Interviewer: How does a nanobody grip a largely helical surface where exposed aromatic rings sit among charged side chains? Our target is the TnpV protein of Vagococcus.

Target sequence: MEHSQLSVYETFNQISSSEEATIYWGKYGRLALSCLKEQAPDVYVKLVMTNKLTPWVHETNEWLTAHRLRLLNKALDAAPLPKEASIKEIADHHIKISASLEETITMELINKIQTTSFVSP

Starting nanobody: QVQLVESGGGLVRTGGSLRLSCAASGSISNFGPMKWYRQAPGLQREWIATISAAGKIEYASSVEGRFTGSRENEETVYLYLNNLEPEDTAVYYCEVRIALTLTDYWGQGTQVTVSS

Modelled complex:
């Protein structure tokens, strides 16, 4: 009985894991999935059971990718380098801004997951 | 909360062209994919194109090569209808999904009529 019960749980987890493994995650898809599982595990299970996880992860990856570009352009406009900046100075500037953006995106994503209704209107 | 307004429909002759527009507005926008559909009289609604938040575009095979989508910004997409035939006569609808959700909003549609 306990073995059968564990087997049922293991099968359920394998199906969920296999489905996630076959999805093209993208950087922000992986982040979004991780945040969803940590912050709203009941929503995660519901999306798996209703076959809505894959489209949600894909759409979220695409939006966050576009959102990052918008934030990057805004940050670069707000802190322009001199025209004679070296290649190294430009690269260092972009690295610093990029690290800050990743933190901002992660916090926005967590907040959105915590405050969002996952019910269609 | 969110309003979608389609525009650009009208009456055109066979072989003509139109540009449809869809603009989303409302509370702070985090608009995900925007999609185009059409519904001809007596037929089921047909998916035409999806334009992702990143600007990637997919087309239904029935319109590929004749229709072109584009995304101007997070709120606005276009659908260029070329080489129109009477069979393209339909109400054209726009749909947007709010990013990070499963919430969809629909516009009221814009009529396209293609005459012989």
């Amino acid at each position: 009985m306990e073995h059968s019960q564990l087997s049922v749980y293991e099968t359920f987890n394998q199906i969920s894991s296999s489905e996630e493994a076959t999805i093209y995650w993208g950087k922000y898809g992986r982040l979004a999935l991780s945040c969803l599982k940590e912050q709203a595990p009941d929503v995660y299970v519901k999306l798996v059971m209703t076959n809505k996880l894959t489209p949600w992860v894909h759409e979220t990856n695409e939006w966050l990718t576009a959102h990052r570009l918008r934030l990057l352009n805004k940050a670069l406009d707000a802190a322009p380098l001199p025209k004679e900046a070296s290649i190294k100075e430009i690269a260092d500037h972009h690295i610093k801004i990029s690290a800050s953006l990743e933190e901002t995106i992660t916090m926005e994503l967590i907040n959105k997951i915590q405050t969002t209704s996952f019910v269609s209107p | 909360q969110v309003q979608l307004v389609e525009s650009g429909g009208g009456l055109v002759r066979t072989g003509g062209s139109l540009r449809l527009s869809c603009a989303a507005s409302g509370s702070i926008s985090n608009f995900g994919p925007m999609k185009w559909y059409r519904q001809a009289p007596g037929l089921q609604r047909e998916w035409i194109a999806t334009i992702s938040a990143a600007g990637k575009i997919e087309y239904a095979s029935s319109v590929e090569g004749r229709f072109t989508g584009s995304r101007e910004n997070e709120e606005t997409v276009y659908l260029y209808l070329n080489n129109l035939e009477p069979e393209d006569t339909a109400v054209y609808y726009c749909e947007v999904r709010i990013a990070l959700t499963l919430t969809d909003y629909w516009g009221q549609g814009t009529q396209v009529t293609v005459s012989s």

Designer: It has to cover greasy surfaces while leaving charges with partners or water. Here the binder's CDR3 loop lies against the target's Trp56, Trp63 and Phe118, while binder Arg97 and framework Glu74 form salt bridges with target Glu59 and Arg70. Numbering runs sequentially along each chain, without an antibody scheme. All structures and outcomes are computed, with each change judged from a predicted interface rather than measured. Each candidate is compared with the template, the best design so far.

Interviewer: Take Lys56Asn/Thr101Phe/Leu102Ile. In CDR2, Lys56 grazes target Glu62; in CDR3, Thr101 rests on target Thr116, and Leu102 on Leu47, Trp56 and Phe118.

Designer: It scores far below the starting design, with no reliable pose. A bulky ring or a shifted branch may disturb the loop's fit, but the replacements can't be separated.

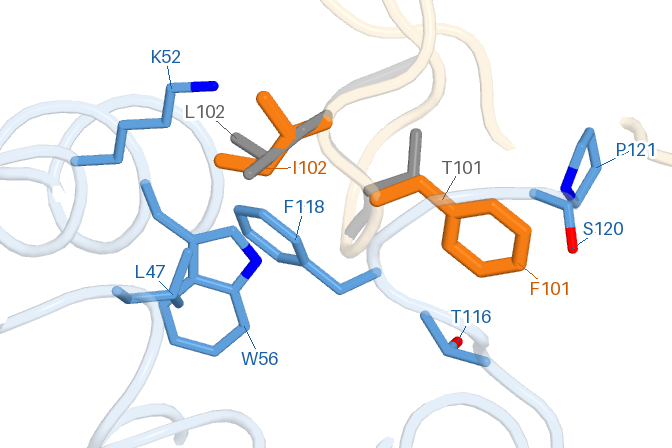
Leu102Ile and Thr101Phe near target Trp56, Thr116 and Phe118, with old side chains gray, new ones orange and target residues blue. In every panel, a dashed line is a polar contact in that particular model; the text goes by what most predictions agree on, which may be fewer bonds.

Interviewer: What about Gly32Tyr/Ala99Met/Leu102Gln? Gly32 in CDR1 brushes target Trp63, Ala99 packs against it, and Leu102 has those hydrophobic partners.

Designer: The modelled interaction gets much weaker, and the placement is uncertain. Glutamine brings a polar amide to a greasy patch, and tyrosine may not fit where glycine does.

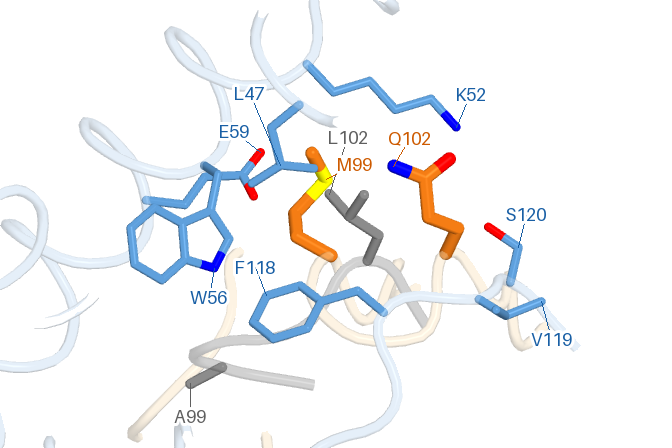
Leu102Gln and Ala99Met, laid onto the template's pose, near target Leu47, Trp56 and Phe118.

Interviewer: And Arg97His/Thr103Phe? Arg97 pairs with target Glu59, while Thr103, also in CDR3, hardly reaches target Ser117.

Designer: This candidate is predicted to bind far more weakly, and no convincing complex emerges. Histidine is shorter and mostly neutral, so it probably can't keep the salt bridge, though the phenylalanine could matter too.

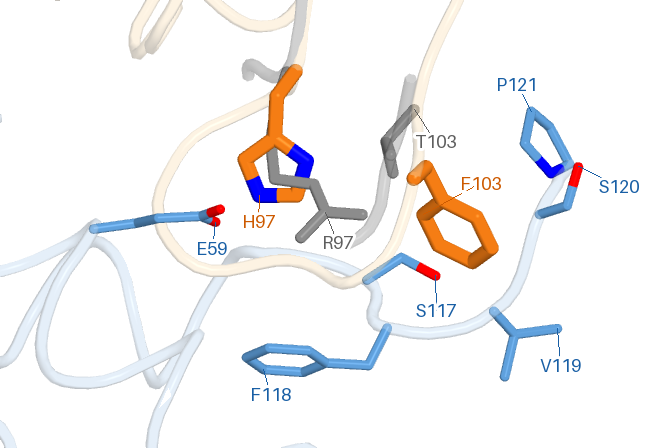
Thr103Phe and Arg97His with target Glu59, Ser117 and Phe118.

Interviewer: Ala53Gly/Arg97Lys/Leu100Ile also changes that arginine. Ala53 in CDR2 touches target Trp63, and Leu100 in CDR3 contacts target Thr60, Trp63, Leu109 and Lys112.

Designer: It falls far below the template, without a trustworthy pose. These replacements look conservative, yet glycine removes a packing methyl, lysine changes the charge's reach, and isoleucine branches nearer the backbone. Any could contribute.

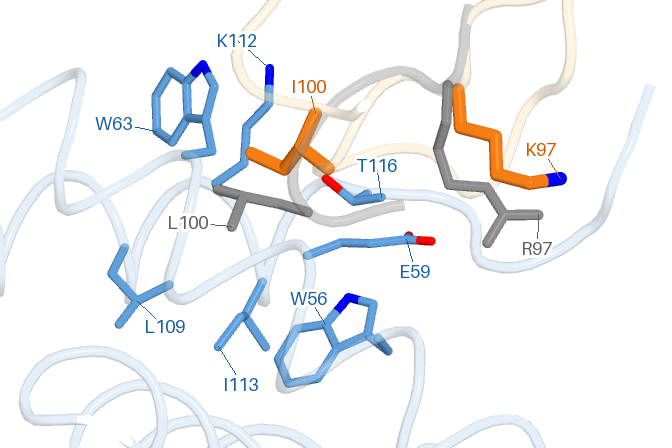
Leu100Ile and Arg97Lys, laid onto the template's pose, near target Glu59, Trp63 and Leu109.

Interviewer: How does Ser52Ile/Ala99Asn fare? Ser52 in CDR2 sits against target Glu62, and Ala99 against target Trp63.

Designer: Predicted binding is much weaker, and the docking is unresolved. Plausibly both are mismatched: a hydrocarbon beside a carboxylate, and an amide against an aromatic ring.

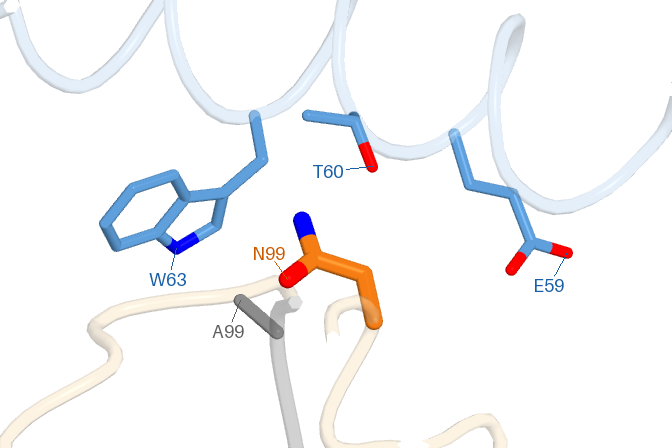
Ala99Asn with target Glu59, Thr60 and Trp63.

Interviewer: Consider Phe31Leu/Pro33Asp/Arg97Ser. In CDR1, Phe31 skims target Trp63 and Pro33 packs on target Glu59, Arg97's partner.

Designer: It scores about level, so the template stays. Leu31 remains peripheral. Ser97 hydrogen-bonds to Glu59, as does Asp33's backbone, though Asp33 also brings like charges together. Binder Glu74 loses its hydrogen bond to Trp63, and Leu102 its packing on Trp56. Gains and losses may cancel, and the salt bridge appears dispensable in this combination.

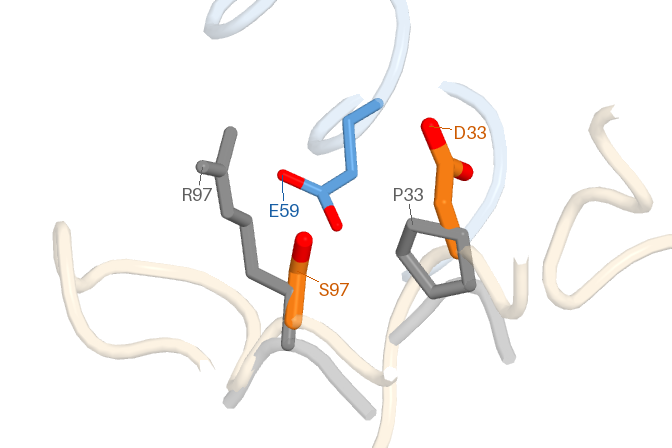
Pro33Asp and Arg97Ser around target Glu59.

Interviewer: What happens with Ser52Asn/Ala54Leu/Ala99Trp? Ser52 meets target Glu62, its CDR2 neighbour Ala54 just reaches Glu62 and Ala66, and Ala99 touches Trp63.

Designer: The modelled interaction gets stronger, and this becomes the template. Asn52 hydrogen-bonds to Glu62, Leu54 covers Glu62, Thr65 and Ala66, and Trp99 spreads across the target's Glu59, Thr60, Trp63, Leu109 and Lys112. Binder Leu100 gives up Thr60 and Trp63 and gains Thr116, while binder Asn30 leaves Trp63 to hydrogen-bond with Lys112. Broader packing and a matched polar partner probably help, though the credit is shared.

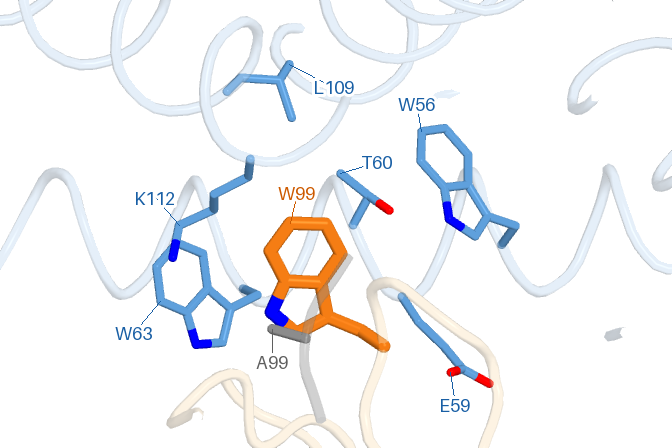
Ala99Trp among target Glu59, Thr60, Trp63, Leu109 and Lys112.

Interviewer: From there, what of Asn30Asp/Leu100Phe? Asn30 in CDR1 has that bond to target Lys112. Leu100 packs on target Lys112, Thr116 and Phe118, its backbone bonded to Trp56.

Designer: That scores below the template. Asp30 forms a salt bridge with Lys112, and Phe100 adds packing on Trp56 and Ile113, but binder Trp99 loses Leu109. The ring may crowd its neighbour, and an exposed salt bridge may barely repay the water it displaces.

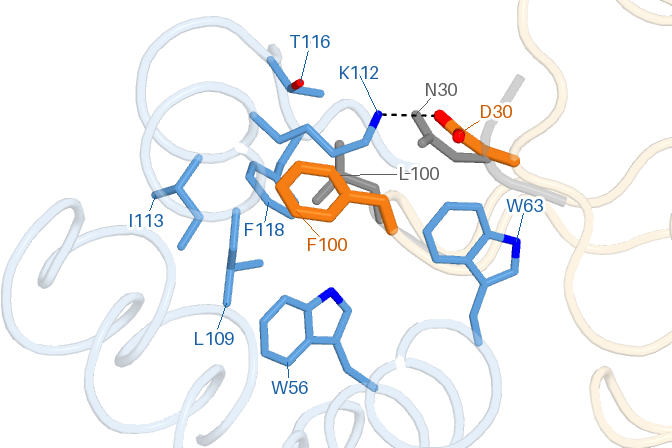
Leu100Phe and Asn30Asp near target Trp56, Lys112, Ile113 and Phe118.

Interviewer: And Phe31Ser/Ala53Thr/Leu100Met? Phe31 is at the edge of target Trp63, Ala53 fits against Glu62 and Trp63, and Leu100 against Lys112, Thr116 and Phe118.

Designer: Much weaker binding is predicted, with no dependable pose. Threonine may be too wide for alanine's spot, or losing the phenyl ring may unsettle CDR1.

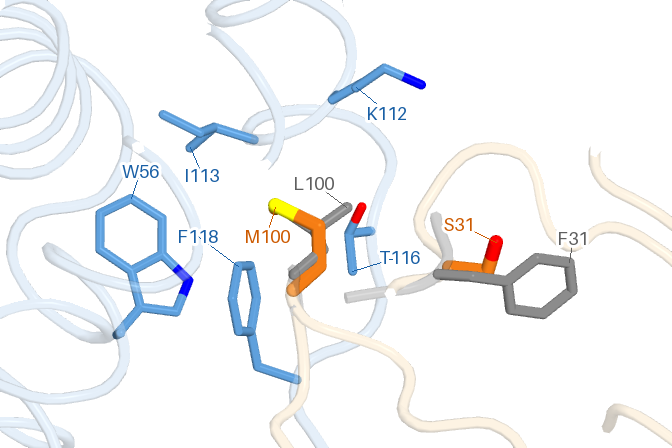
Leu100Met and Phe31Ser with target Trp56, Lys112 and Phe118.

Interviewer: Next is Pro33His/Trp99Tyr/Leu102Gln. Pro33 leans on target Glu59, Trp99 spans from there to Leu109 and Lys112, and Leu102 now lies on target Lys52 and Trp56.

Designer: The modelled interaction weakens sharply. His33 hardly meets Glu59, Gln102 keeps only Trp56, and Tyr99 holds Glu59, Thr60 and Trp63 but misses Leu109 and Lys112. Binder Glu74 also loses its bond to Trp63. Thinner packing seems to outweigh new contacts from binder Ser29 and Leu100.

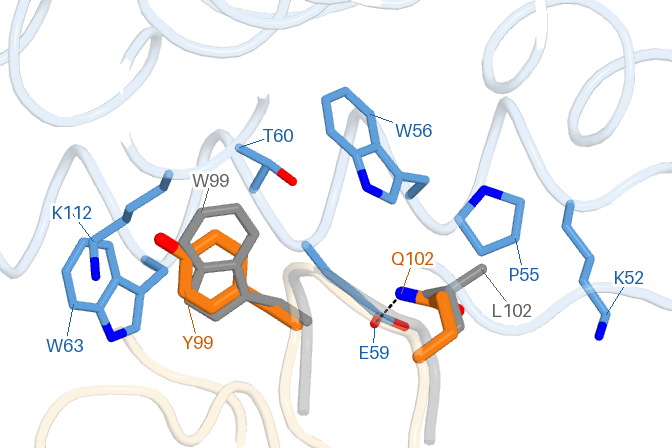
Trp99Tyr and Leu102Gln near target Lys52, Trp56, Thr60 and Trp63.

Interviewer: What about Phe31Tyr/Asn52Leu/Leu54Ile? Phe31 grazes target Trp63, Asn52 bonds to Glu62, and Leu54 covers Glu62, Thr65 and Ala66.

Designer: It scores far lower and finds no settled position. Leucine's side chain can't hydrogen-bond to Glu62, a plausible cost, although the other replacements may contribute.

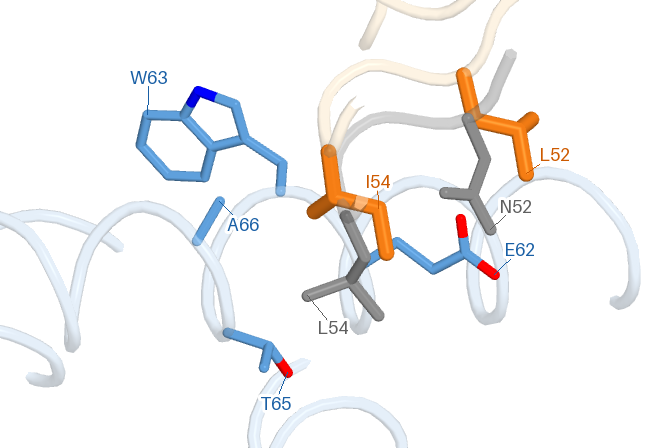
Leu54Ile and Asn52Leu beside target Glu62, Thr65 and Ala66.

Interviewer: Then Asn30Gly/Arg97Ser/Leu100Met? The old residues respectively bond to target Lys112, pair with Glu59, and pack around Thr116 and Phe118.

Designer: It is predicted to bind far more weakly, with no credible pose. Ser97 was tolerated earlier in different company, so I suspect the combination: two polar anchors change while a packing residue becomes more flexible.

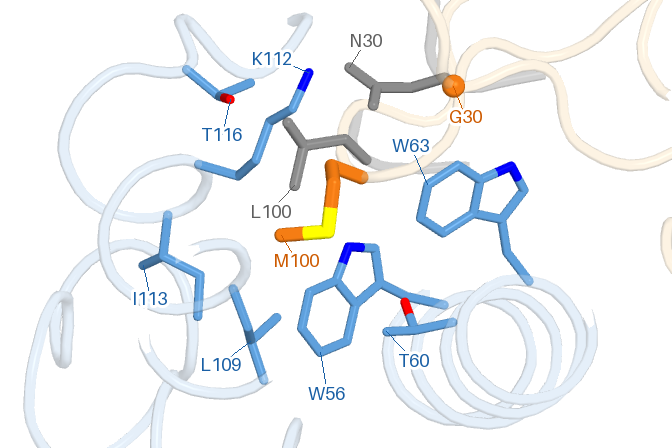
Leu100Met and Asn30Gly near target Trp56, Lys112 and Thr116.

Interviewer: How about Ile28Asp/Ile98Asn? Neither isoleucine, in CDR1 and CDR3 respectively, makes steady contact with the target.

Designer: This candidate scores above the template and takes its place. Neither new residue contacts the target steadily either, so contacts don't explain it. An effect on loop shape is possible, but that is conjecture.

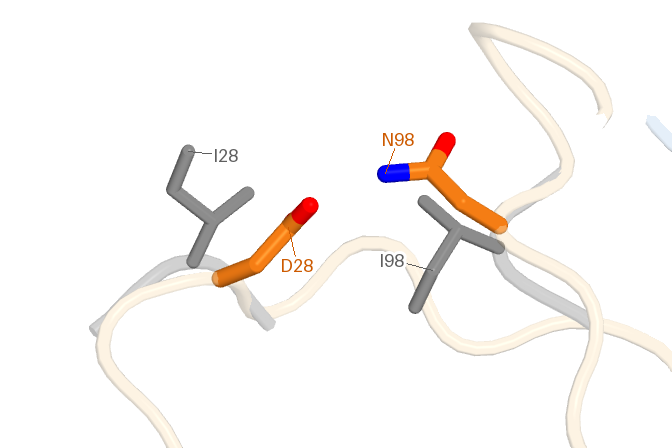
Ile28Asp and Ile98Asn, with no target residue close enough to be drawn.

Interviewer: On that template, take Ser29Val/Pro33Glu/Leu100Phe. Ser29 in CDR1 brushes target Trp63 and Lys112, Pro33 packs on Glu59, and Leu100 on Lys112, Thr116 and Phe118.

Designer: The modelled interaction gets far weaker. Val29 has no steady contact, and Glu33 puts negative charge near Glu59 without the backbone bond that Asp33 made. Phe100 again gains Trp56 and Ile113 while binder Trp99 loses Leu109. Repulsion and crowding may add up.

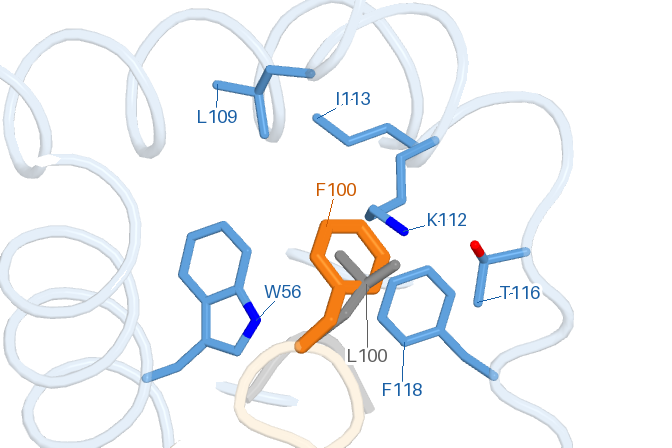
Leu100Phe among target Trp56, Leu109, Lys112, Ile113 and Phe118.

Interviewer: And Ala53Arg/Thr101Ser/Leu102Trp? Ala53 sits against target Glu62 and Trp63, Thr101 lightly touches Thr116, Ser117 and Phe118, and Leu102 rests on target Lys52 and Trp56.

Designer: It lands far below the template, its placement uncertain. Arginine and tryptophan may simply need more room than these positions offer.

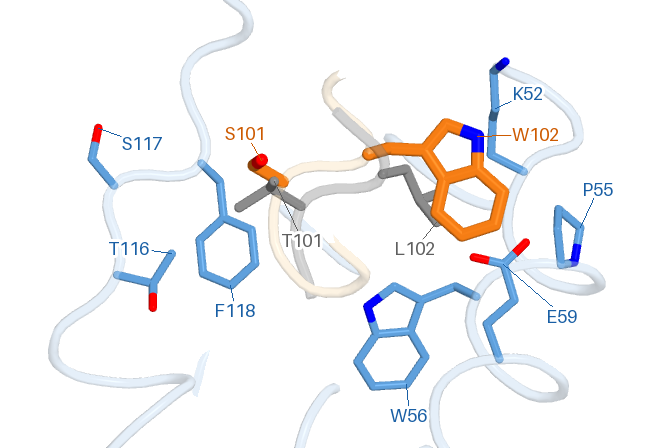
Leu102Trp and Thr101Ser, laid onto the template's pose, near target Lys52, Trp56 and Phe118.

Interviewer: What does Leu54Val/Trp99Ala do? Leu54 covers target Glu62, Thr65 and Ala66, and Trp99 contacts Glu59, Thr60, Trp63, Leu109 and Lys112.

Designer: Predicted binding becomes much weaker. Val54 keeps the same partners, but Ala99 retains only Trp63. Binder Leu100 loses Thr116 and Phe118, although Asn30 gains packing on Trp63 and Lys112. That points toward the tryptophan as a support for the loop, without isolating its effect.

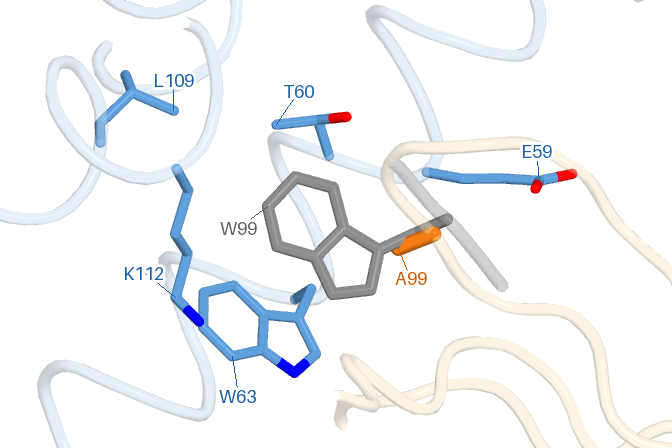
Trp99Ala with target Glu59, Thr60, Trp63, Leu109 and Lys112.

Interviewer: What of Pro33Lys/Trp99Tyr/Thr101Pro? Pro33 touches target Glu59, Trp99 reaches from Trp63 to Leu109 and Lys112, and Thr101 skims the target loop around Ser117.

Designer: It scores far below the template. Lys33 gains a backbone bond to Glu59 and a salt bridge with Glu62, and Pro101 packs on Thr116 and Phe118. However, Tyr99 again misses Leu109 and Lys112, and the backbone bond to Trp56 passes to it from Leu100. Binder Leu54 loses Glu62, and Leu102 loses target Lys52. The new contacts apparently don't compensate for the rearrangement.

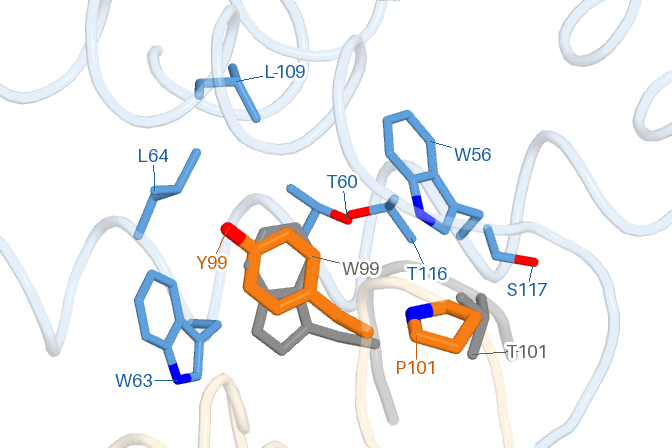
Trp99Tyr and Thr101Pro near target Trp56, Trp63, Leu109 and Thr116.

Interviewer: Which design comes out best overall?

Designer: The one carrying Ile28Asp/Ser52Asn/Ala54Leu/Ile98Asn/Ala99Trp. It scores far above the start, with a confidently predicted interface.

Final sequence: QVQLVESGGGLVRTGGSLRLSCAASGSDSNFGPMKWYRQAPGLQREWIATINALGKIEYASSVEGRFTGSRENEETVYLYLNNLEPEDTAVYYCEVRNWLTLTDYWGQGTQVTVSS

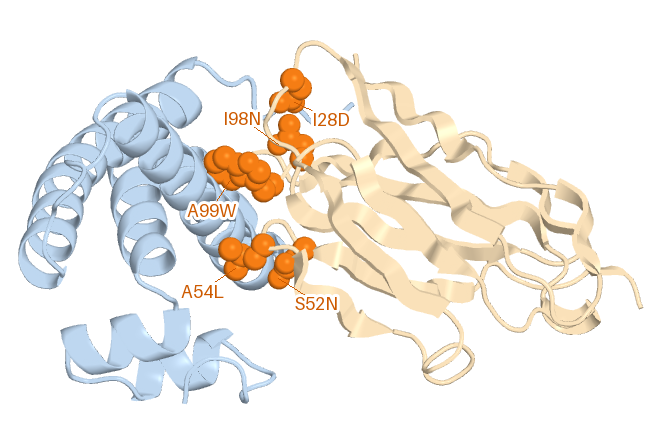
The whole final complex, with the target pale blue, the binder pale orange and the side chains that differ from the start as orange spheres.

Interviewer: So what does this target want from a binder?

Designer: The predictions favor a hydrophobic CDR3 with polar contacts around it. Binder position 99 suits tryptophan, broad enough to span target Trp63, Leu109 and Lys112. Leucines suit 100, against target Thr116 and Phe118, and 102, against target Lys52 and Trp56. In CDR2, the favored pattern is a hydrogen-bonding amide at 52 for target Glu62, a small alanine at 53 and a leucine at 54 over the helix.

Around these, the best design keeps Asn30 bonded to target Lys112, Pro33 and Arg97 on target Glu59, and Glu74 with target Trp63 and Arg70. It also has polar residues at 28 and 98, away from the contact surface.

The predictions argue against shrinking 99, putting phenylalanine at 100, enlarging 53, making 52 greasy or 102 polar, and leaving uncompensated negative charge beside target Glu59. Because the replacements come in groups, each preference is an inference. Throughout, a new salt bridge or extra contact has to be weighed against the packing it displaces.